Reading the interface of a minibinder for a phosphotransferase IIA domain

The target is the mannitol/fructose-specific IIA domain (Ntr-type) of a phosphotransferase system from Betaproteobacteria. The site is a mixed surface of helices, strands and loops, with hydrophobic side chains interspersed among polar and charged ones. All the structures and binding effects described here are computed, and none has been measured in a lab.

The target sequence is: MSLIAELLPPSNVVIDLDASSKKRVFEQAGLLFENNHGIAHSVVFDSLFSRERLGSTGLGQGIAIPHGRIKGLKDAAGAFLRLATPVQFDAPDGRPVNMLFVLLVPEQANERHLQLLSELAQMFSDRDFRERLLDAPDAATIHSLFASWGPHATDERRAAV

The starting design, a 63-residue minibinder, is: SALERFRRFALKVLRLNVAFDPADPPTMEQIVAVFRRAMESEGIEMTDDFVREAERVYREVLG

Here is the predicted structure of the unmutated complex.
């Protein structure tokens, strides 16, 4: 199972999210983390929005990775959002975003968050993976896609079964 | 080219991180280590050319 899948409980996977703007996406993400993790939605929104104001978290190819630090958070947490309608995100390729991975990290996690963002970027560089996420019929299928994704090389720590 | 693809990947990752914590930015060594791990997970050796490109990208974004 990938490190990213461990951060992504099935309850944090949302499909057909009805949000018409970047701000609305961050509002909906805040409500998700409040409902599922007890983190005040305004704290989540402010963290994501403050980071976004410093430069778009759009990755290109219809993907964004909004992220932020949360005071008091012990472990990183993720949410996957597939939008009903693509939203302009000021991505470097000029394309609107249709899928987002929202990443919340502990305040003192600089090395780990760089690793997590690098792994997300690798994962979303896989065209087949992106297409499967777009075509998935439900949240359980999406969660399974994250859980089964792997790089070309075998992870020796995981291959010892 | 493989070097051009690596440069684009490195820029994406660093742009996502650039302002994450301005008081404690990642170091050059941390950036190179993360990119080495990513390359090796795909079976690609992190040669001196890739290391120098990672350092160049670091200076462009964080310098």
């Amino acid at each position: 199972m990938s490190l990213i899948a461990e951060l992504l409980p099935p309850s944090n996977v949302v499909i057909d999210l009805d949000a018409s703007s970047k701000k609305r996406v961050f509002e909906q993400a805040g409500l998700l983390f409040e409902n599922n993790h007890g983190i005040a939605h305004s704290v989540v929104f402010d963290s994501l929005f403050s980071r976004e104001r410093l430069g778009s978290t759009g990755l290109g190819q219809g993907i964004a990775i909004p992220h932020g630090r949360i005071k008091g958070l012990k472990d990183a947490a993720g949410a996957f959002l597939r939008l009903a309608t693509p939203v302009q995100f000021d991505a470097p390729d000029g394309r609107p975003v249709n899928m987002l991975f929202v990443l919340l990290v502990p305040e003192q996690a600089n090395e780990r968050h760089l690793q997590l963002l690098s792994e997300l970027a690798q994962m979303f560089s896989d065209r087949d993976f992106r297409e499967r996420l777009l075509d998935a019929p439900d949240a359980a299928t999406i969660h399974s896609l994250f859980a089964s994704w792997g790089p070309h090389a075998t992870d020796e720590r995981r291959a010892a079964v | 080219s493989a070097l051009e693809r690596f440069r684009r990947f490195a820029l994406k990752v660093l742009r996502l991180n650039v302002a994450f914590d301005p008081a404690d930015p990642p170091t050059m060594e941390q950036i190179v280590a993360v990119f080495r791990r990513a390359m090796e997970s795909e079976g690609i050796e992190m040669t001196d050319d890739f290391v120098r490109e990672a350092e160049r990208v670091y200076r462009e974004v964080l310098g």

In the starting model, the binder's first helix lays F9 against target A121 and Q122, V13 against target S118, and L16 against target T57 and H67. The following loop reaches target L54, R69 and N110, among others, and the second helix runs past target E111, L114, Q115 and Q122. Each step edits the best design so far, which I'll call the working design, and is compared with it. Edits always refer to binder residues.

The first step is F9Q, which decreases the binder's predicted affinity for the target. The phenylalanine ring rests on target A121 and Q122, whereas the glutamine variant cannot be placed reliably. A flexible, polar amide is probably a poor substitute for that broad nonpolar surface. F9 stays.

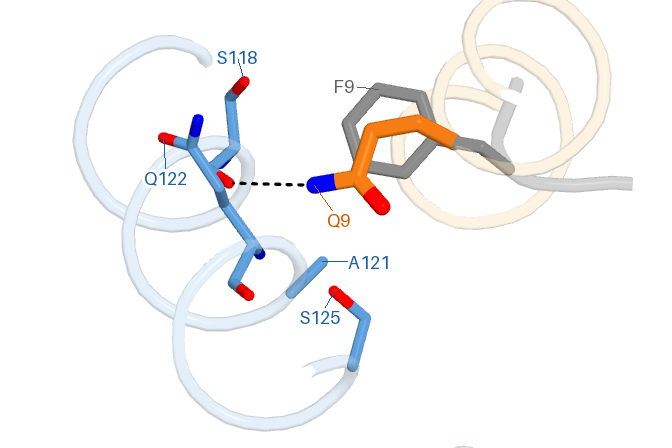
F9Q is shown near target S118, A121, Q122 and S125, with the old side chain gray, the new one orange and the target's residues blue. Only one of the repeated predictions is pictured each time, with dashes for its possible hydrogen bonds; a bond that most other predictions lack is treated as absent in the text.

With N17D, the binder is predicted to grip the target about the same. Asparagine hydrogen bonds to target H113 and touches L114. Aspartate gives up that bond, keeps target L114 and adds L117, while binder F9 picks up target S118. These small changes may offset one another, and the edit is not kept.

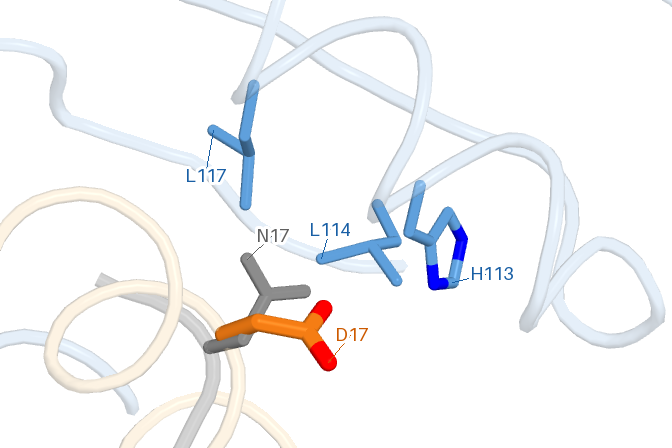
N17D is shown with target H113, L114 and L117.

So here's the deal with L16R: the variant is predicted to bind worse. Leucine sits against target T57 and H67, with backbone hydrogen bonds to target R51 and H67. Arginine yields no dependable arrangement to inspect, but a long, positive side chain near target R51 seems an awkward replacement for a compact hydrophobic one. The working design keeps L16.

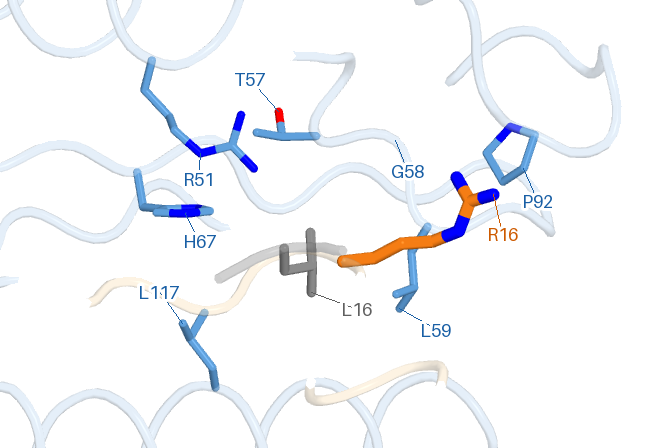
L16R is shown among target R51, T57, L59, H67 and L117.

If we introduce L16H, what we see is looser predicted binding. The model again fails to settle on a complex. Histidine is usually uncharged, so charge alone is unlikely to explain both results. More probably, the patch around target T57 and H67 suits leucine's aliphatic shape and poorly accommodates polar groups. Leucine remains.

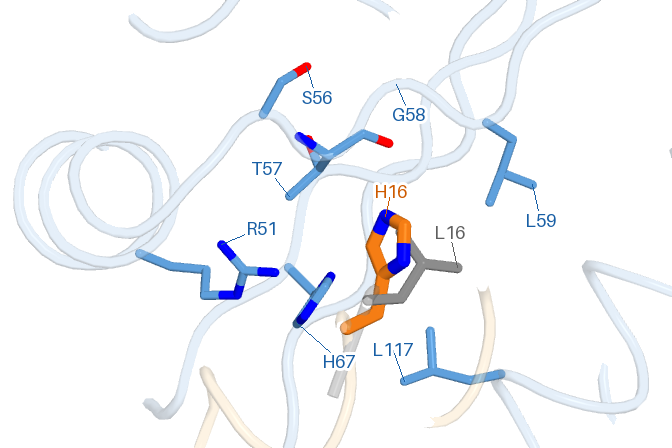
L16H is shown among target R51, S56, T57, L59 and H67.

With F9I installed, the design is expected to be an inferior binder. Its position on the target becomes uncertain, so I can't say what replaces the ring's contacts with target A121 and Q122. Being hydrophobic is apparently not enough here: isoleucine is shorter, branches close to the backbone and has no flat face. The edit is dropped.

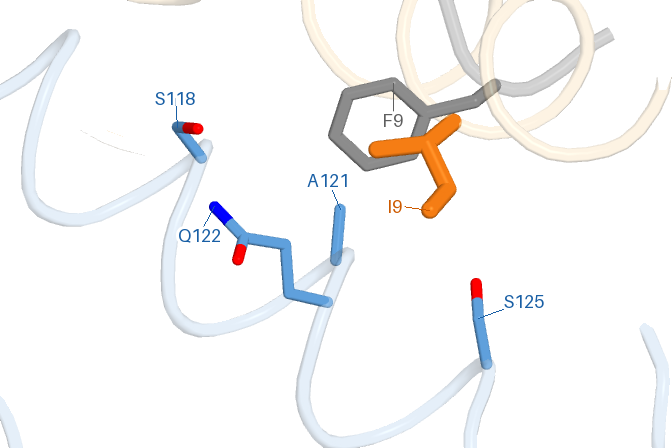
F9I is shown beside target S118, A121, Q122 and S125.

In the calculations, F9S together with E40R appears to compromise binding. Serine removes the ring that meets target A121 and Q122, while binder E40, on the second helix, has no lasting target contact to lose. The variant gives no trustworthy bound structure. The other results at position 9 make F9S the natural suspect, but this step cannot separate the edits, and neither is kept.

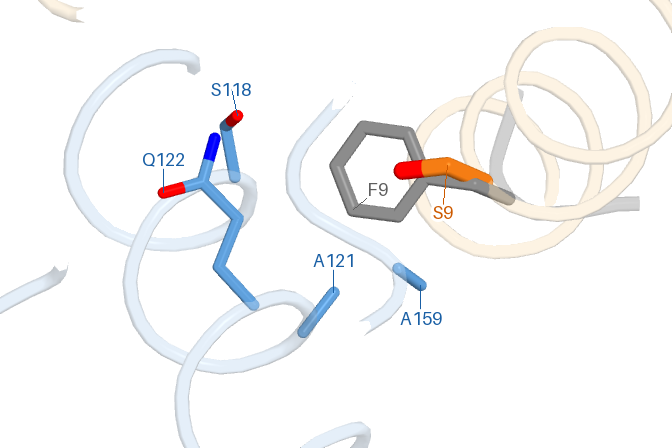
F9S is shown with target S118, A121, Q122 and A159.

Within the binder's loop, D21Q does not appreciably alter predicted affinity. Aspartate forms a salt bridge with target R69, and glutamine only grazes target R69, N110 and H113. That bridge seems to contribute little, perhaps because exposed charges are already well served by water. The working design is unchanged.

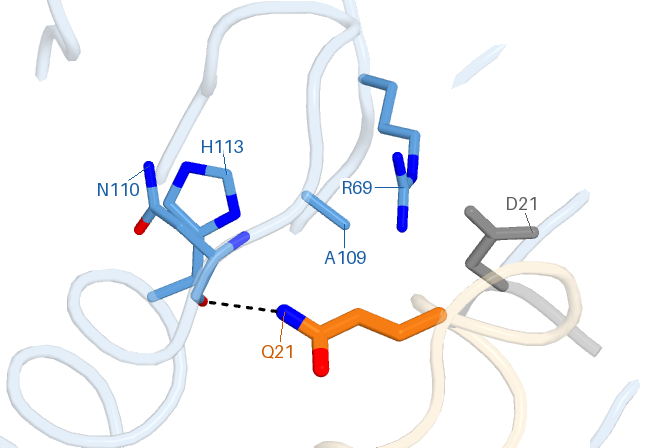
D21Q is shown near target R69, A109, N110 and H113.

With A33R, the binder grips the target far better in the prediction. Alanine, on the second helix, makes no consistent contact, but arginine reaches target E111 and forms a salt bridge. Elsewhere, binder F9 gains target S118 and binder L16 gains target L59, while binder I31 leaves target L114. Putting a complementary charge at an unused position is the likely benefit, though the accompanying shifts may contribute. A33R joins the working design.

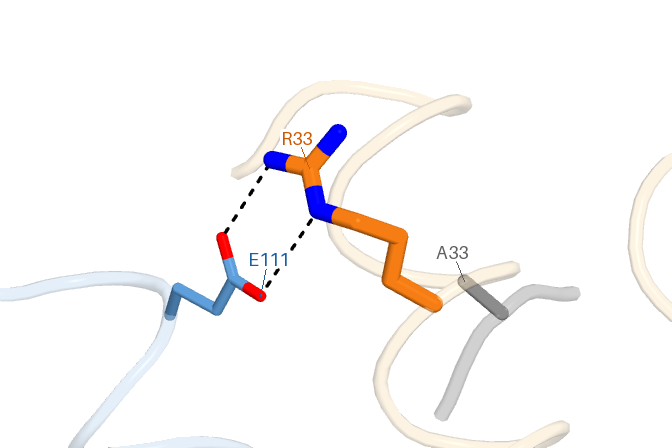
A33R is shown with target E111.

Now take F9Q again, this time alongside R33: the variant is predicted to bind far worse. Phenylalanine spans target S118, A121 and Q122, whereas glutamine retains only A121, touching it and hydrogen bonding to its backbone. The new bond apparently cannot pay for the lost packing, even with binder D21 gaining contact with target R69. F9 is retained.

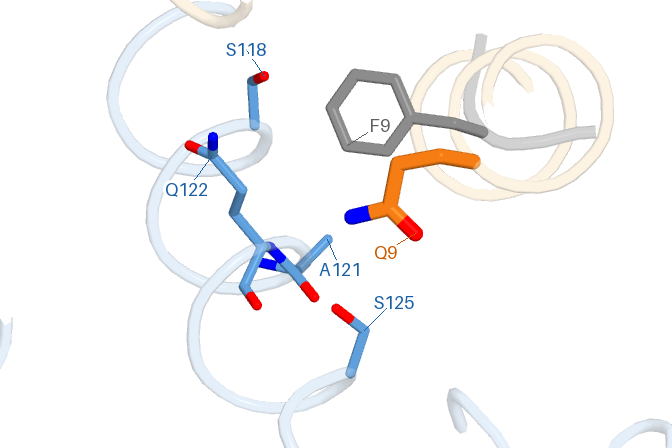
F9Q is shown against target S118, A121, Q122 and S125.

Introduce V13Q, and we see much looser computed binding. Valine, a helical turn along from binder F9, rests on target S118, and with glutamine there is no convincing placement of the binder. Target L114, L117 and A121 are nearby, so I suspect a close, largely nonpolar space that a longer polar side chain fits badly. V13 stays.

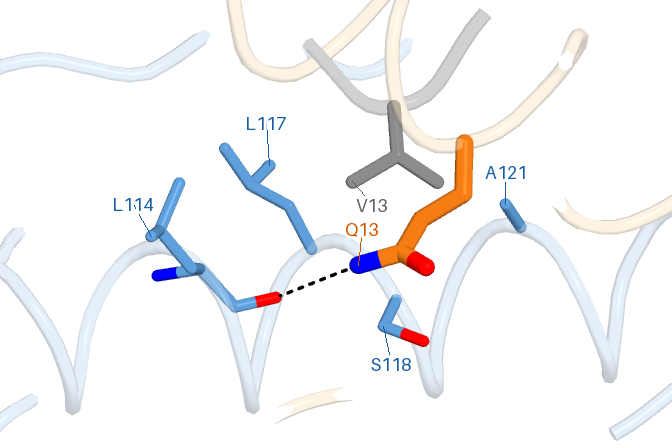
V13Q is shown among target L114, L117, S118 and A121.

With F20P installed, the design is predicted to be a far superior binder. Phenylalanine contacts target H67, R69, V105 and H113, while proline lies on a different patch, target S50, R51 and L54. Binder V18 gains a backbone hydrogen bond to target R51, although binder L16 loses its packing against target H67 and binder A19 loses target L54. Proline restricts the backbone and may favor a loop shape that fits this target helix. F20P is carried forward with A33R.

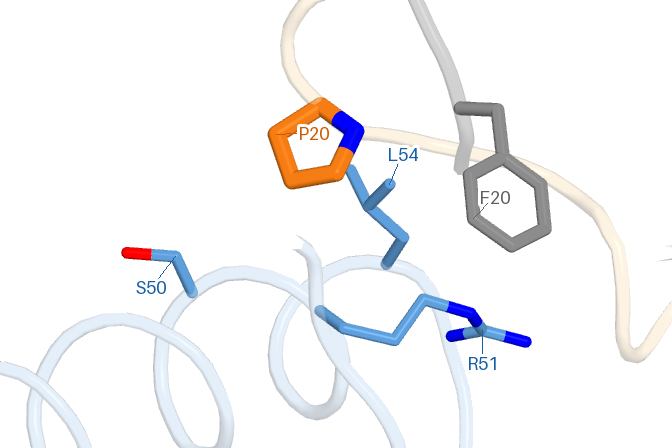
F20P is shown with target S50, R51 and L54, with the old binder laid onto the new pose.

According to the model, R5F appears to compromise binding severely. R5, early in the first helix, has no persistent target contact in the working design, and the phenylalanine variant cannot be positioned with any certainty. The contacts don't explain this result. The arginine is kept.

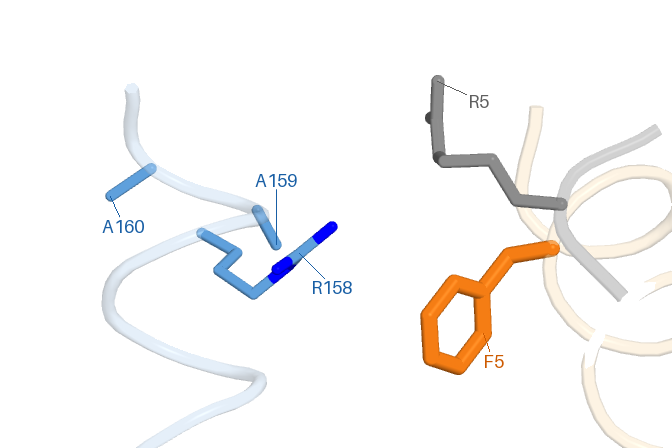
R5F is shown near target R158, A159 and A160.

Back in the loop, P20Y decreases the binder's predicted affinity. Proline's contacts with target S50, R51 and L54 give way to a glancing touch of tyrosine on target R69. The hydrogen bonds from binder V18 to target R51 and from binder R37 to target Q115 disappear, despite some added packing by binder V13 and L16. Both aromatic residues tried here trail proline, which supports the idea that loop shape matters more than side chain size. P20 stays.

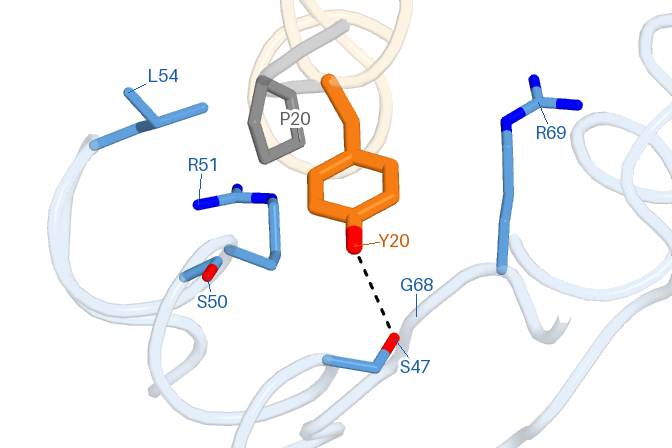
P20Y is shown with target S50, R51, L54 and R69.

With M39L, the binder is expected to grip the target better. Methionine, on the second helix, has no stable contact with the target, whereas leucine meets V161 at the very end of the target chain. Binder D24 loses a hydrogen bond to target N110 but keeps the one through its backbone. The new hydrophobic contact plausibly outweighs that loss, and M39L enters the working design.

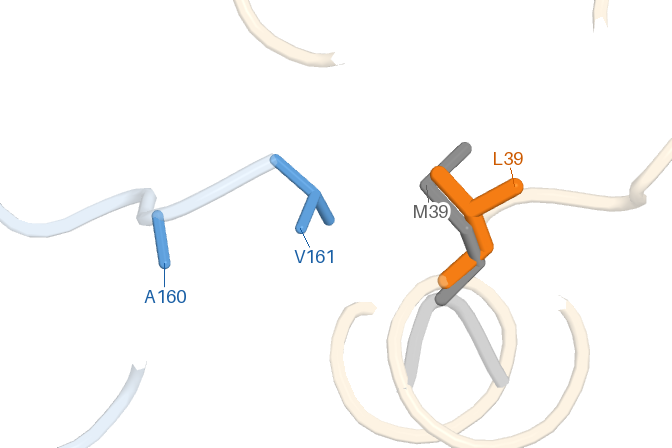
M39L is shown beside target A160 and V161.

Here's the story with V18D: the variant binds worse in the model. Valine leans on target L54 and makes a backbone hydrogen bond to target R51. Aspartate touches R51 but keeps neither interaction, and binder P20 loses target S50 while binder L16 regains packing against target H67. An acid beside an arginine looks attractive on paper, yet no salt bridge appears. Valine's nonpolar contact probably helps seat the loop, and it is retained.

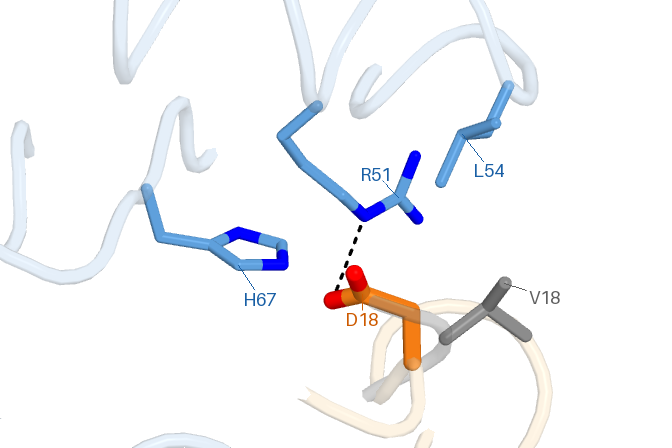
V18D is shown with target R51, L54 and H67.

If we introduce D24S, predicted binding holds about steady. Aspartate's backbone hydrogen bond to target N110 fades to a faint contact with serine, and binder F9 gains target A160. Either that bond is worth little or the gain elsewhere makes up for it. The working design keeps D24.

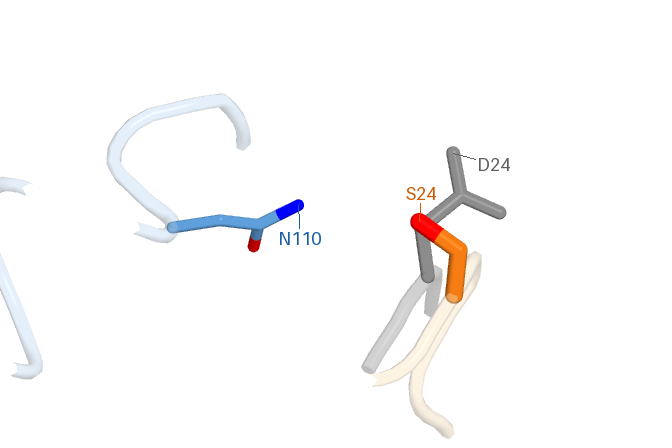
D24S is shown next to target N110.

With F6H in place, the design is predicted to be a far inferior binder. F6, on the first helix, only brushes target V161, and the histidine variant has no well-defined bound position. So slight a contact doesn't account for so large a drop. The ring might support the binder's own fold, but that is a guess. F6 stays.

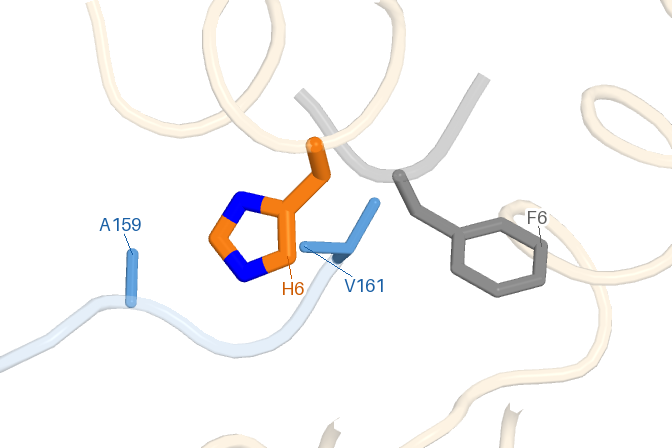
F6H is shown near target A159 and V161.

By the calculations, N17A together with P25Y appears to boost binding. N17 lies against target L114 and L117, which alanine hardly reaches. P25 has no regular target contact, while Y25 makes a backbone hydrogen bond to target N110. Binder A23 gains a backbone bond to the same residue, and binder D24 trades its own for packing and a salt bridge with target R69. This looks like a loop rearrangement, perhaps permitted by removing proline, but neither edit is tested alone, so the credit belongs to the pair. Both are kept.

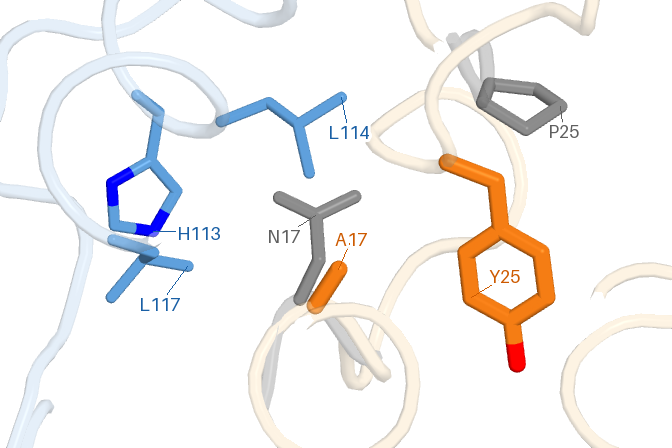
The N17A and P25Y variant is shown with target H113, L114 and L117.

The best design overall carries N17A, F20P, P25Y, A33R and M39L. It is predicted to bind far better than the starting design, and its interface is modelled with confidence.

Its sequence is: SALERFRRFALKVLRLAVAPDPADYPTMEQIVRVFRRALESEGIEMTDDFVREAERVYREVLG

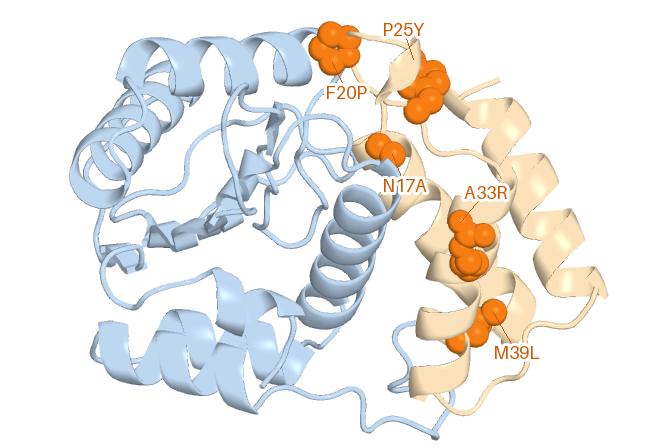
The whole final complex is shown with the target pale blue, the binder pale orange and the side chains that differ from the start as orange spheres.

So what does this target want? The predictions favor a first helix with a well-fitted nonpolar face. That means phenylalanine at binder position 9 over target S118, A121 and Q122, a compact valine at 13 against target S118, and leucine at 16 against target T57, I65 and L117. In the loop, they favor valine at 18 and proline at 20 along the target helix bearing S50, R51 and L54. They also favor alanine at 17 paired with tyrosine at 25, in a design whose loop engages target N110 and R69. On the second helix, they favor a long, positive side chain at 33 facing target E111, and leucine at 39 against target V161.

The predictions argue against polar replacements at binder positions 9, 13, 16 and 18, isoleucine at 9, and phenylalanine or tyrosine at 20. They also favor keeping binder R5 and F6 over the replacements tried, although neither shows much target contact when edited. N17D, D21Q and D24S each give up a polar interaction with little predicted effect, so the features to protect first are the nonpolar helix face, the loop's shape and the charge pairing with target E111.